Interviewer: The target is Ferrous iron transport protein A, from Archaea, and the binder is a nanobody. Everything we discuss is computed: the structures are models, and each verdict on binding is read from those models, not from a laboratory measurement.

Target sequence: MARIYGSQGALKMTVMSLDVVPEGSEARIVRIGGGRHVIMRLLAMGVTPGSLVRIISNKMHGPVVIEVRSVTIGIGRGIARKILVEVIR

Starting design: QVQLQESGGGLVQAGGSLRLSCTYSGQTFSVLGVGWFRQAPGKERETVATILLDSGWAQYADAVKGRFTISRDNAKDTVYLEMNSLKPEDTAVYYCASLVLRNGELLPDNWGQGTQVTVSS

Folding the sequences together gives this model.
């Protein structure tokens, strides 16, 4: 909170990699790292910067399962570590 | 490091408009967004608006919603603040800052030198 002064409302945001987002969270994609092929495959499934996702399943292992516009997608943990999201709820 | 430079400040009548520019350069790979901040004499620096560079998602302080618009042009490494319906209360030095991830928070990292905006009655 040290850099936001004057109580102009909550411009604060929580950002983390997708692989550590708790199950049940809603999140918005901030940045997708990785190679062009990974980015293009995610784009084809509706996962781009600005997309809203719900984390359906995230265990200590196995894919991170997200919901994007009513479609459920499994994302491997290596790729999930390269996706930054803003946790909304 | 990231260097940022503001431009576009000046003197304007109440009800008028200004467009500020923030050009940034350097080691920008960790920069997730850019924010505009302002500081009036005798007051604390406050957040005006922020934009995430990859998505274009923007947030605004309540005091400027509907009057100010933040935007970016990633091809030019530039972020803009269009200020409309200006009020004397908007008088301040305006700063842009790079926003980076630190401990799960998006925080200012590097700052420009500031540009003065003065709104007369």
């Amino acid at each position: 909170m040290a850099r936001i002064y004057g109580s102009q409302g909550a411009l604060k945001m929580t950002v983390m990699s997708l692989d550590v987002v708790p199950e049940g969270s809603e999140a918005r994609i901030v940045r997708i790292g990785g190679g062009r092929h990974v980015i293009m495959r995610l784009l084809a499934m509706g996962v781009t910067p600005g997309s809203l996702v719900r984390i359906i399943s995230n265990k200590m292992h196995g894919p991170v399962v997200i919901e994007v516009r009513s479609v459920t997608i499994g994302i491997g943990r290596g790729i999930a570590r390269k996706i930054l999201v803003e946790v909304i709820r | 490091q990231v260097q940022l430079q503001e431009s576009g400040g000046g003197l304007v009548q109440a009800g008028g408009s200004l467009r500020l520019s923030c050009t940034y350069s350097g080691q920008t790979f960790s920069v997730l967004g850019v924010g505009w901040f302002r500081q009036a004499p005798g007051k604390e620096r406050e957040t005006v608006a922020t934009i995430l560079l990859d998505s274009g998602w923007a947030q605004y302080a309540d005091a400027v919603k509907g009057r100010f618009t933040i935007s970016r042009d990633n091809a030019k490494d530039t972020v803009y603040l269009e200020m409309n319906s200006l009020k004397p209360e908007d008088t301040a030095v305006y700063y842009c800052a790079s926003l980076v991830l630190r401990n799960g928070e998006l925080l200012p990292d590097n700052w420009g030198q500031g540009t003065q905006v003065t709104v007369s009655s």

Interviewer: Briefly: Trp57 to Tyr in the binder, and predicted binding?

Designer: Improves it, by prediction, so Tyr57 joins the working design. Residue 57, counting straight along the chain, sits in CDR2. Trp57 packs against the target's Arg28; Tyr57 keeps that contact and also reaches the target's Met13. A plausible reason is that tyrosine is still a flat aromatic, able to lie against both a charged and a greasy neighbour, but is smaller than tryptophan.

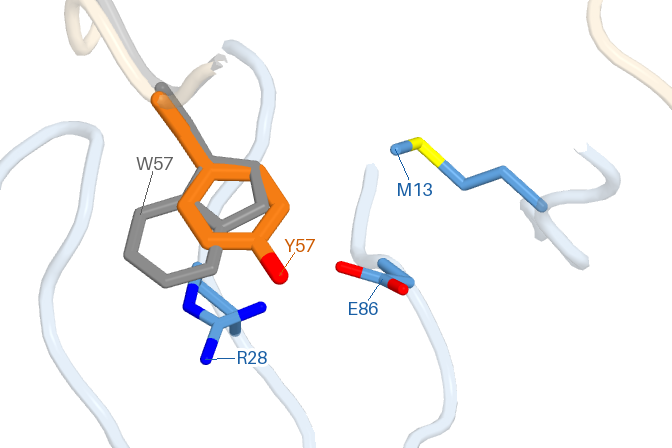
Close-up of Trp57 to Tyr, with the old side chain in gray, the new one in orange, and the target's Met13, Arg28 and Glu86 in blue. Only one of the repeated predictions is pictured each time, with dashes for its possible hydrogen bonds; the text counts only contacts that most of the models share.

Interviewer: If you tried Ser55 to Ala together with Leu107 to Glu, what outcome for binding would you anticipate?

Designer: An improvement is predicted, and both substitutions are carried forward. In CDR2, Ala55 rests on the target's Pro49 just as Ser55 does. In CDR3, Leu107 has only a slight contact with the target's Gly6, whereas Glu107 forms a salt bridge with its Arg3. Nearby, the binder's Leu106 gains a backbone-to-backbone hydrogen bond with Met13. The new pairing of opposite charges may well help, but the two substitutions arrive together, so neither can claim the gain.

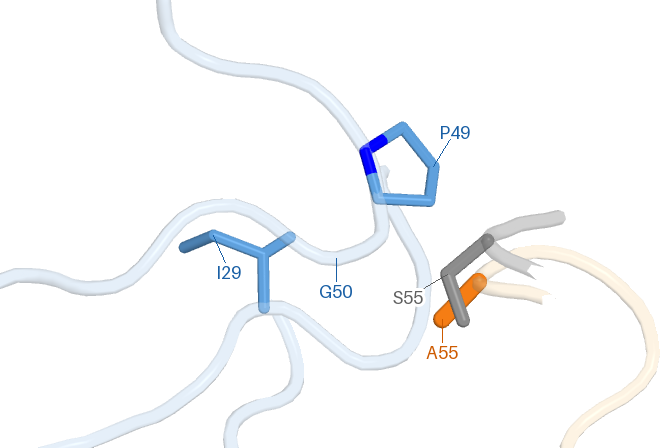
Close-up of Ser55 to Ala, with the target's Ile29, Pro49 and Gly50.

Interviewer: I'm tempted to drop Leu106 to Pro from the panel. Would that mean missing a better binder?

Designer: No, drop it; predicted binding declines sharply, and the working design keeps Leu106. In CDR3, Leu106 packs on the target's Met13 and shares a backbone hydrogen bond with it. Pro106 loses both, contacting Val15 and bonding through its backbone to Tyr5 instead. The whole binder shifts: Tyr57 picks up contacts with Val15, Val30 and Glu86, while Phe29 and Val31 lose their backbone hydrogen bonds to Arg31. Proline's rigid ring, which restricts the backbone, is a likely cause.

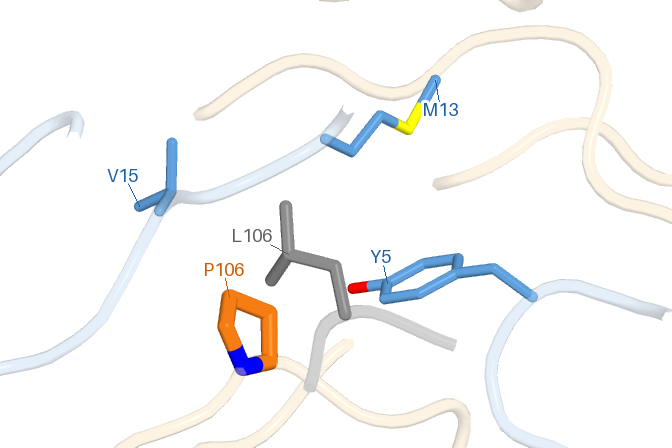
Close-up of Leu106 to Pro, with the target's Tyr5, Met13 and Val15.

Interviewer: Any binding benefit from Leu52 to Asn?

Designer: None. It's a marked liability in the predictions, so Leu52 stays. This CDR2 side chain packs on Met13 and Val30 of the target, and Asn52 keeps only a faint touch on either. The probable reason is polarity: asparagine is shorter and polar, a poor replacement for leucine beside two hydrophobic residues.

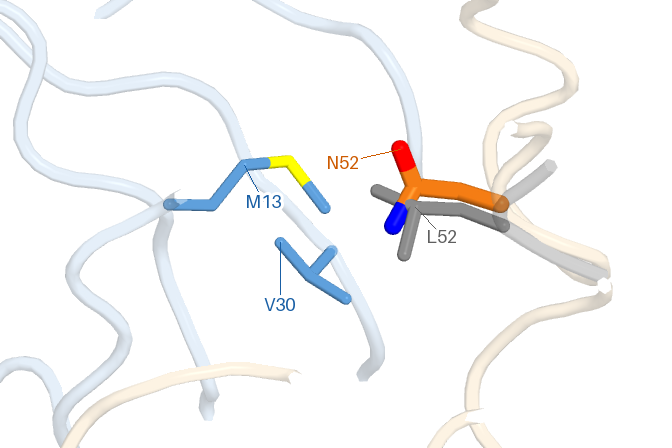
Close-up of Leu52 to Asn, with the target's Met13 and Val30.

Interviewer: Briefly: Ser30 to Leu with Leu32 to Phe, and predicted binding?

Designer: Impairs it, by a wide margin in the predictions; neither is kept. Both residues are in CDR1. Ser30 has little contact with the target's Arg31, while Leu32 packs on Val30, Arg31 and Leu84. With the pair changed, the model can't place the binder reliably, so there are no new contacts to interpret. Phenylalanine's extra bulk at 32 may be part of the problem, but the trial can't separate the two.

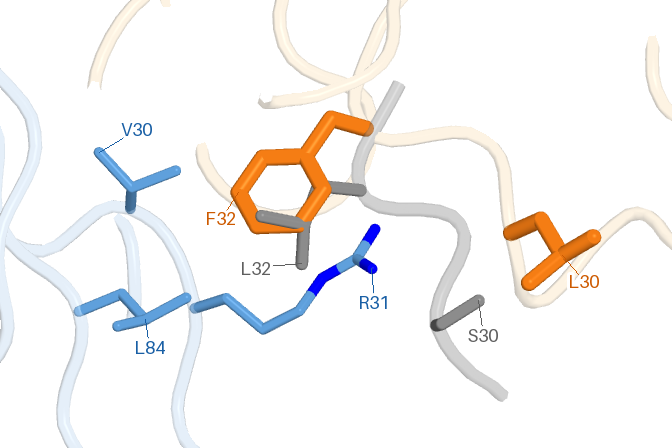
Close-up of Ser30 to Leu and Leu32 to Phe, with the target's Val30, Arg31 and Leu84.

Interviewer: If you tried Phe29 to Trp and Leu106 to Ile in the binder, what outcome for binding would you anticipate?

Designer: A decline is predicted, though not among the steepest, and the working design is unchanged. In CDR1, Trp29 keeps the backbone hydrogen bond to the target's Arg31. In CDR3, Ile106 still packs on Met13 and adds Val15, but loses its backbone hydrogen bond with Met13. Leu101 also gains contact with Leu84. That lost hydrogen bond may outweigh the added packing; the separate effects of the two substitutions remain unknown.

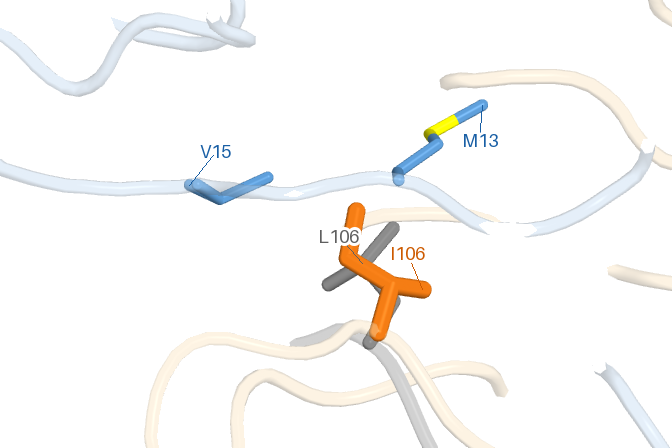
Close-up of Leu106 to Ile, with the target's Met13 and Val15.

Interviewer: I'm tempted to drop Ala55 to Phe plus Gly104 to Ile from the panel. Would that mean missing a better binder?

Designer: No, drop it; the pair is predicted to bind far worse. Phe55, in CDR2, touches Arg28, Pro49 and Gly50 of the target, where Ala55 touches only Pro49. Ile104, in CDR3, adds packing on Thr14 and keeps glycine's backbone hydrogen bond with Val15. Yet Tyr57 loses Arg28, and Leu106 loses its backbone hydrogen bond with Met13. Perhaps the added bulk disturbs these neighbours, but which substitution does so is unclear. The working design stands.

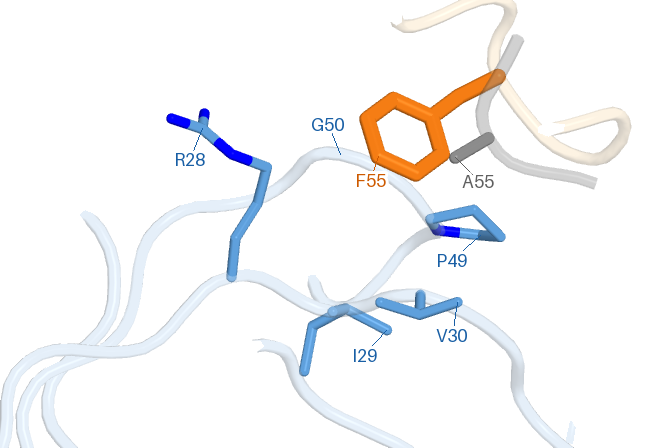
Close-up of Ala55 to Phe, with the target's Arg28, Ile29, Val30, Pro49 and Gly50.

Interviewer: Any binding benefit from Leu106 to Asn combined with Pro108 to Lys?

Designer: None. It's a serious liability by prediction, and neither is adopted. In CDR3, Leu106 packs on and hydrogen-bonds with the target's Met13, while Pro108 packs on Tyr5. Asn106 and Lys108 hold no lasting contact with the target. The binder moves as well, costing Leu52 its contact with Val30 and Gly104 its backbone hydrogen bond with Val15. Swapping two nonpolar side chains for polar ones probably weakens this edge, though the shares can't be divided.

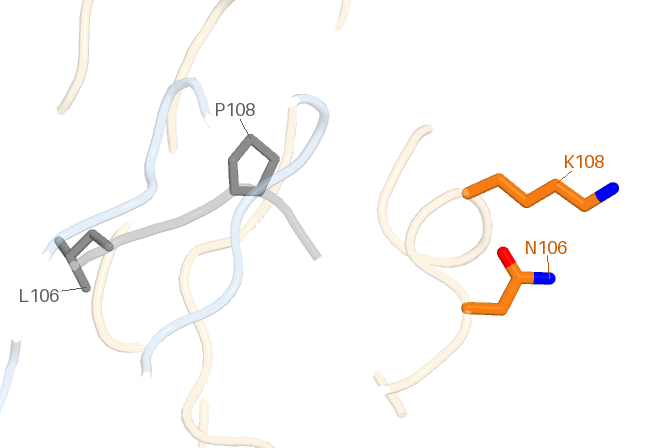
Close-up of Leu106 to Asn and Pro108 to Lys, the old binder laid onto the new pose, with no target residue close enough to be drawn.

Interviewer: Briefly: Leu52 to Lys, and predicted binding?

Designer: Impairs it badly, according to the model, so Leu52 remains. The leucine packs on the target's Met13 and Val30; with Lys52, the binder has no dependable placement. A positive charge is likely unwelcome beside those hydrophobic residues, which agrees with the poor result for the uncharged but polar Asn52.

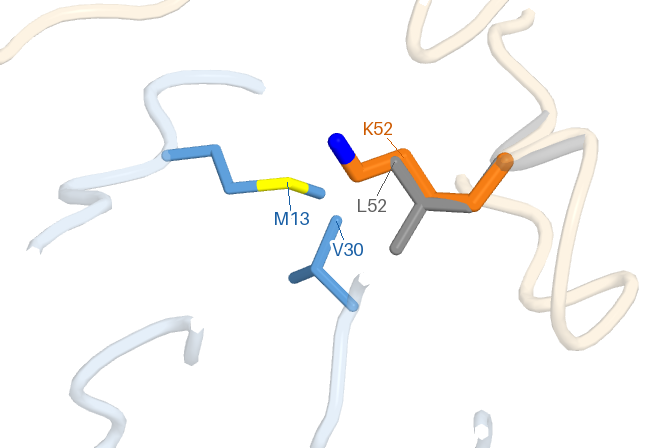
Close-up of Leu52 to Lys, laid onto the earlier design's pose, with the target's Met13 and Val30.

Interviewer: If you tried Tyr57 to Asp and Gln59 to Asp in the binder, what outcome for binding would you anticipate?

Designer: A steep decline is predicted, and the working design keeps Tyr57 and Gln59. Both are in CDR2: Tyr57 packs on the target's Met13 and Arg28, and Gln59 on Leu11. The model settles on no trustworthy position for the double variant. Small, charged side chains probably make poor partners for Met13 and Leu11, even with Arg28 nearby. How much each aspartate contributes is unknown.

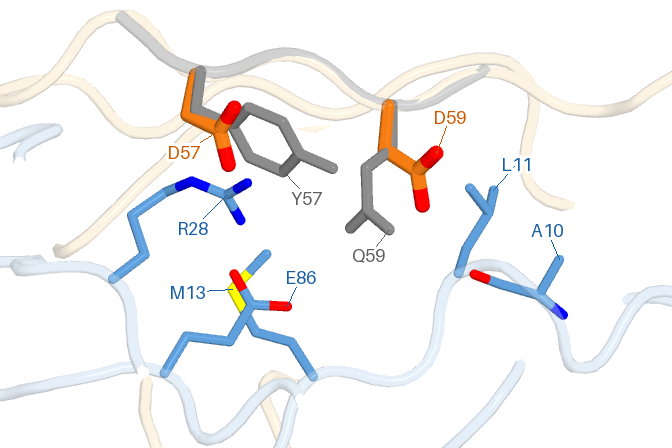
Close-up of Tyr57 to Asp and Gln59 to Asp, laid onto the earlier design's pose, with the target's Ala10, Leu11, Met13, Arg28 and Glu86.

Interviewer: I'm tempted to drop Leu101 to Trp with Gly104 to Val from the panel. Would that mean missing a better binder?

Designer: No, drop it; predicted binding falls heavily, and neither goes forward. In CDR3, Leu101 packs on the target's Val15, and Gly104 shares a backbone hydrogen bond with that same residue. The changed binder can't be positioned with confidence. Both replacements are larger, so crowding is a reasonable suspicion, but the trial doesn't show which one matters.

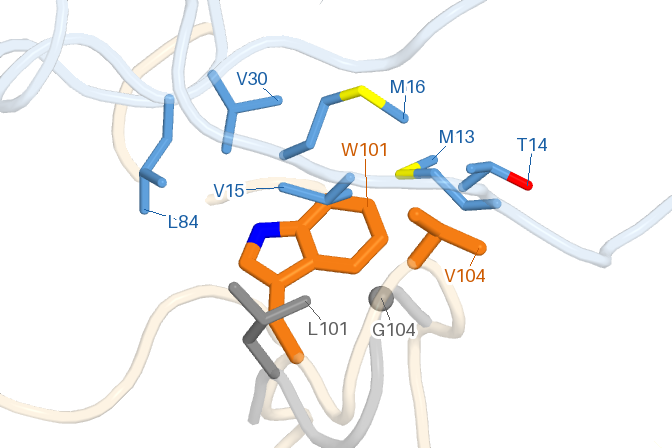
Close-up of Leu101 to Trp and Gly104 to Val, laid onto the earlier design's pose, with the target's Met13, Thr14, Val15, Met16, Val30 and Leu84.

Interviewer: Any binding benefit from Tyr57 to Ser?

Designer: None. It's a predicted liability, plain but not extreme, and Tyr57 stays. Ser57 loses the packing on the target's Met13 and only grazes Arg28. Asp54 also stops packing on Arg31, and Leu106 loses its backbone hydrogen bond with Met13. Serine is probably too small, without an aromatic ring, to cover what tyrosine covers.

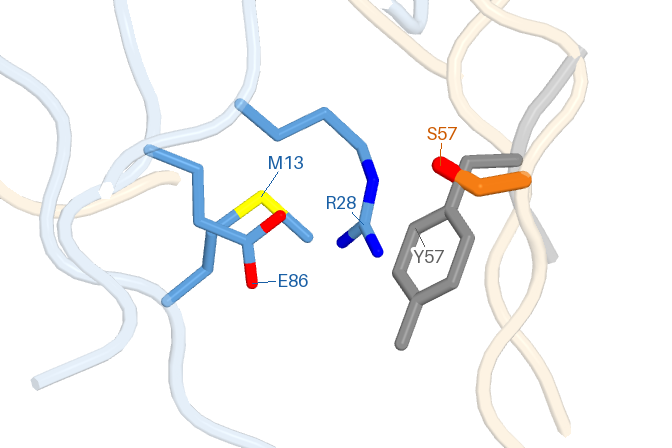
Close-up of Tyr57 to Ser, with the target's Met13, Arg28 and Glu86.

Interviewer: Briefly: Ala55 to Thr with Tyr57 to Gly, and predicted binding?

Designer: Impairs it strongly in the predictions; the working design doesn't change. Thr55 touches the target's Val30, Pro49 and Gly50, more than Ala55 does. Gly57, with no side chain, has no steady contact, so Met13 and Arg28 lose their partner. Leu32 also loses Val30, and Leu106 its backbone hydrogen bond with Met13. The missing tyrosine is a likely contributor, given the Ser57 result, but Thr55 can't be judged separately.

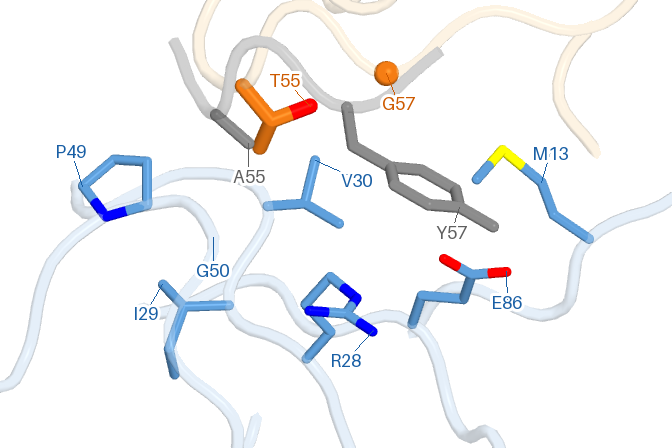
Close-up of Ala55 to Thr and Tyr57 to Gly, with the target's Met13, Arg28, Ile29, Val30, Pro49, Gly50 and Glu86.

Interviewer: If you tried Asp54 to Trp in the binder, what outcome for binding would you anticipate?

Designer: A large decline is predicted, so Asp54 is retained. This CDR2 residue packs on the target's Arg31 and Pro49 and forms a salt bridge with Arg31. With Trp54, the model gives no reliable placement. Tryptophan carries no negative charge to pair with the arginine, which probably accounts for much of the loss.

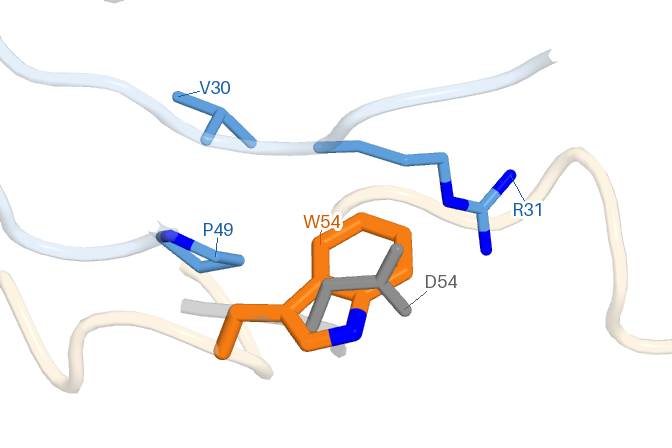
Close-up of Asp54 to Trp, with the target's Val30, Arg31 and Pro49.

Interviewer: I'm tempted to drop Val31 to Asp from the panel. Would that mean missing a better binder?

Designer: No, drop it; the variant is predicted to bind much worse, and Val31 stays. In CDR1, Asp31 keeps valine's backbone hydrogen bond to the target's Arg31, and Phe29 even gains packing on Arg31 and Gly33. Leu106 loses its backbone hydrogen bond with Met13, but the contacts don't really explain so large a drop.

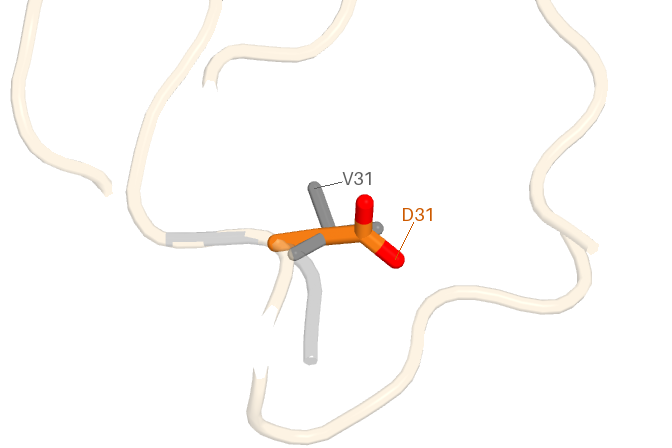
Close-up of Val31 to Asp, with no target residue close enough to be drawn.

Interviewer: Any binding benefit from Gln59 to Phe?

Designer: None. It's a heavy liability by prediction, and Gln59 is kept. Phe59 still packs on the target's Leu11 and adds Arg3, while Thr47 gains Tyr5. But the binder shifts, and Leu106 loses its backbone hydrogen bond with Met13. The larger aromatic side chain may be what pushes the binder out of place.

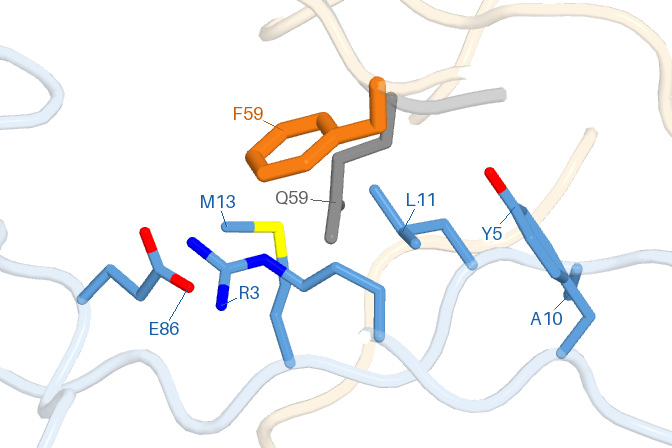
Close-up of Gln59 to Phe, with the target's Arg3, Tyr5, Ala10, Leu11, Met13 and Glu86.

Interviewer: Which design stands as the best overall, and what is its sequence?

Designer: The working design as it stood after the second trial, predicted to bind better than the start. It carries Trp57 to Tyr, Ser55 to Ala and Leu107 to Glu.

Final design: QVQLQESGGGLVQAGGSLRLSCTYSGQTFSVLGVGWFRQAPGKERETVATILLDAGYAQYADAVKGRFTISRDNAKDTVYLEMNSLKPEDTAVYYCASLVLRNGELEPDNWGQGTQVTVSS

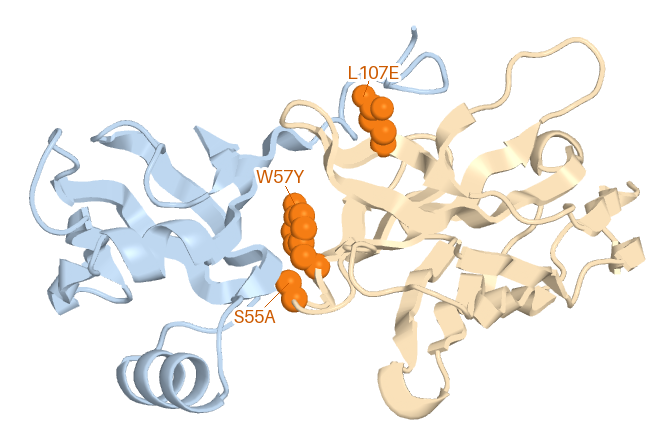
The whole final complex, with the target in pale blue, the binder in pale orange, and the side chains that differ from the start shown as orange spheres.

Interviewer: So what does this target want from a binder?

Designer: The predictions favor a greasy centre flanked by matched charges. Position 52 needs a hydrophobic side chain such as leucine against Met13 and Val30; polar or charged replacements fare badly. Position 57 favors tyrosine, over tryptophan and clearly over serine, to cover Met13 and Arg28. Position 54 should keep its aspartate for Arg31, and Glu107 looks useful opposite Arg3, though it was tested only alongside Ala55.

Leucine is the safest choice at 106, where it packs on Met13 and bonds through its backbone; proline is strongly disfavored. Gln59 suits Leu11 better than phenylalanine does, and Val31 shouldn't become aspartate, even with an arginine close by. Small Ala55, Leu32, Leu101 and Gly104 are also best left alone, though their replacements were tried only in pairs, so that advice is less certain.

Above all, avoid judging a substitution by the contacts it adds. Several variants gain packing and are still predicted to bind worse, often as the backbone hydrogen bond between Leu106 and Met13 disappears.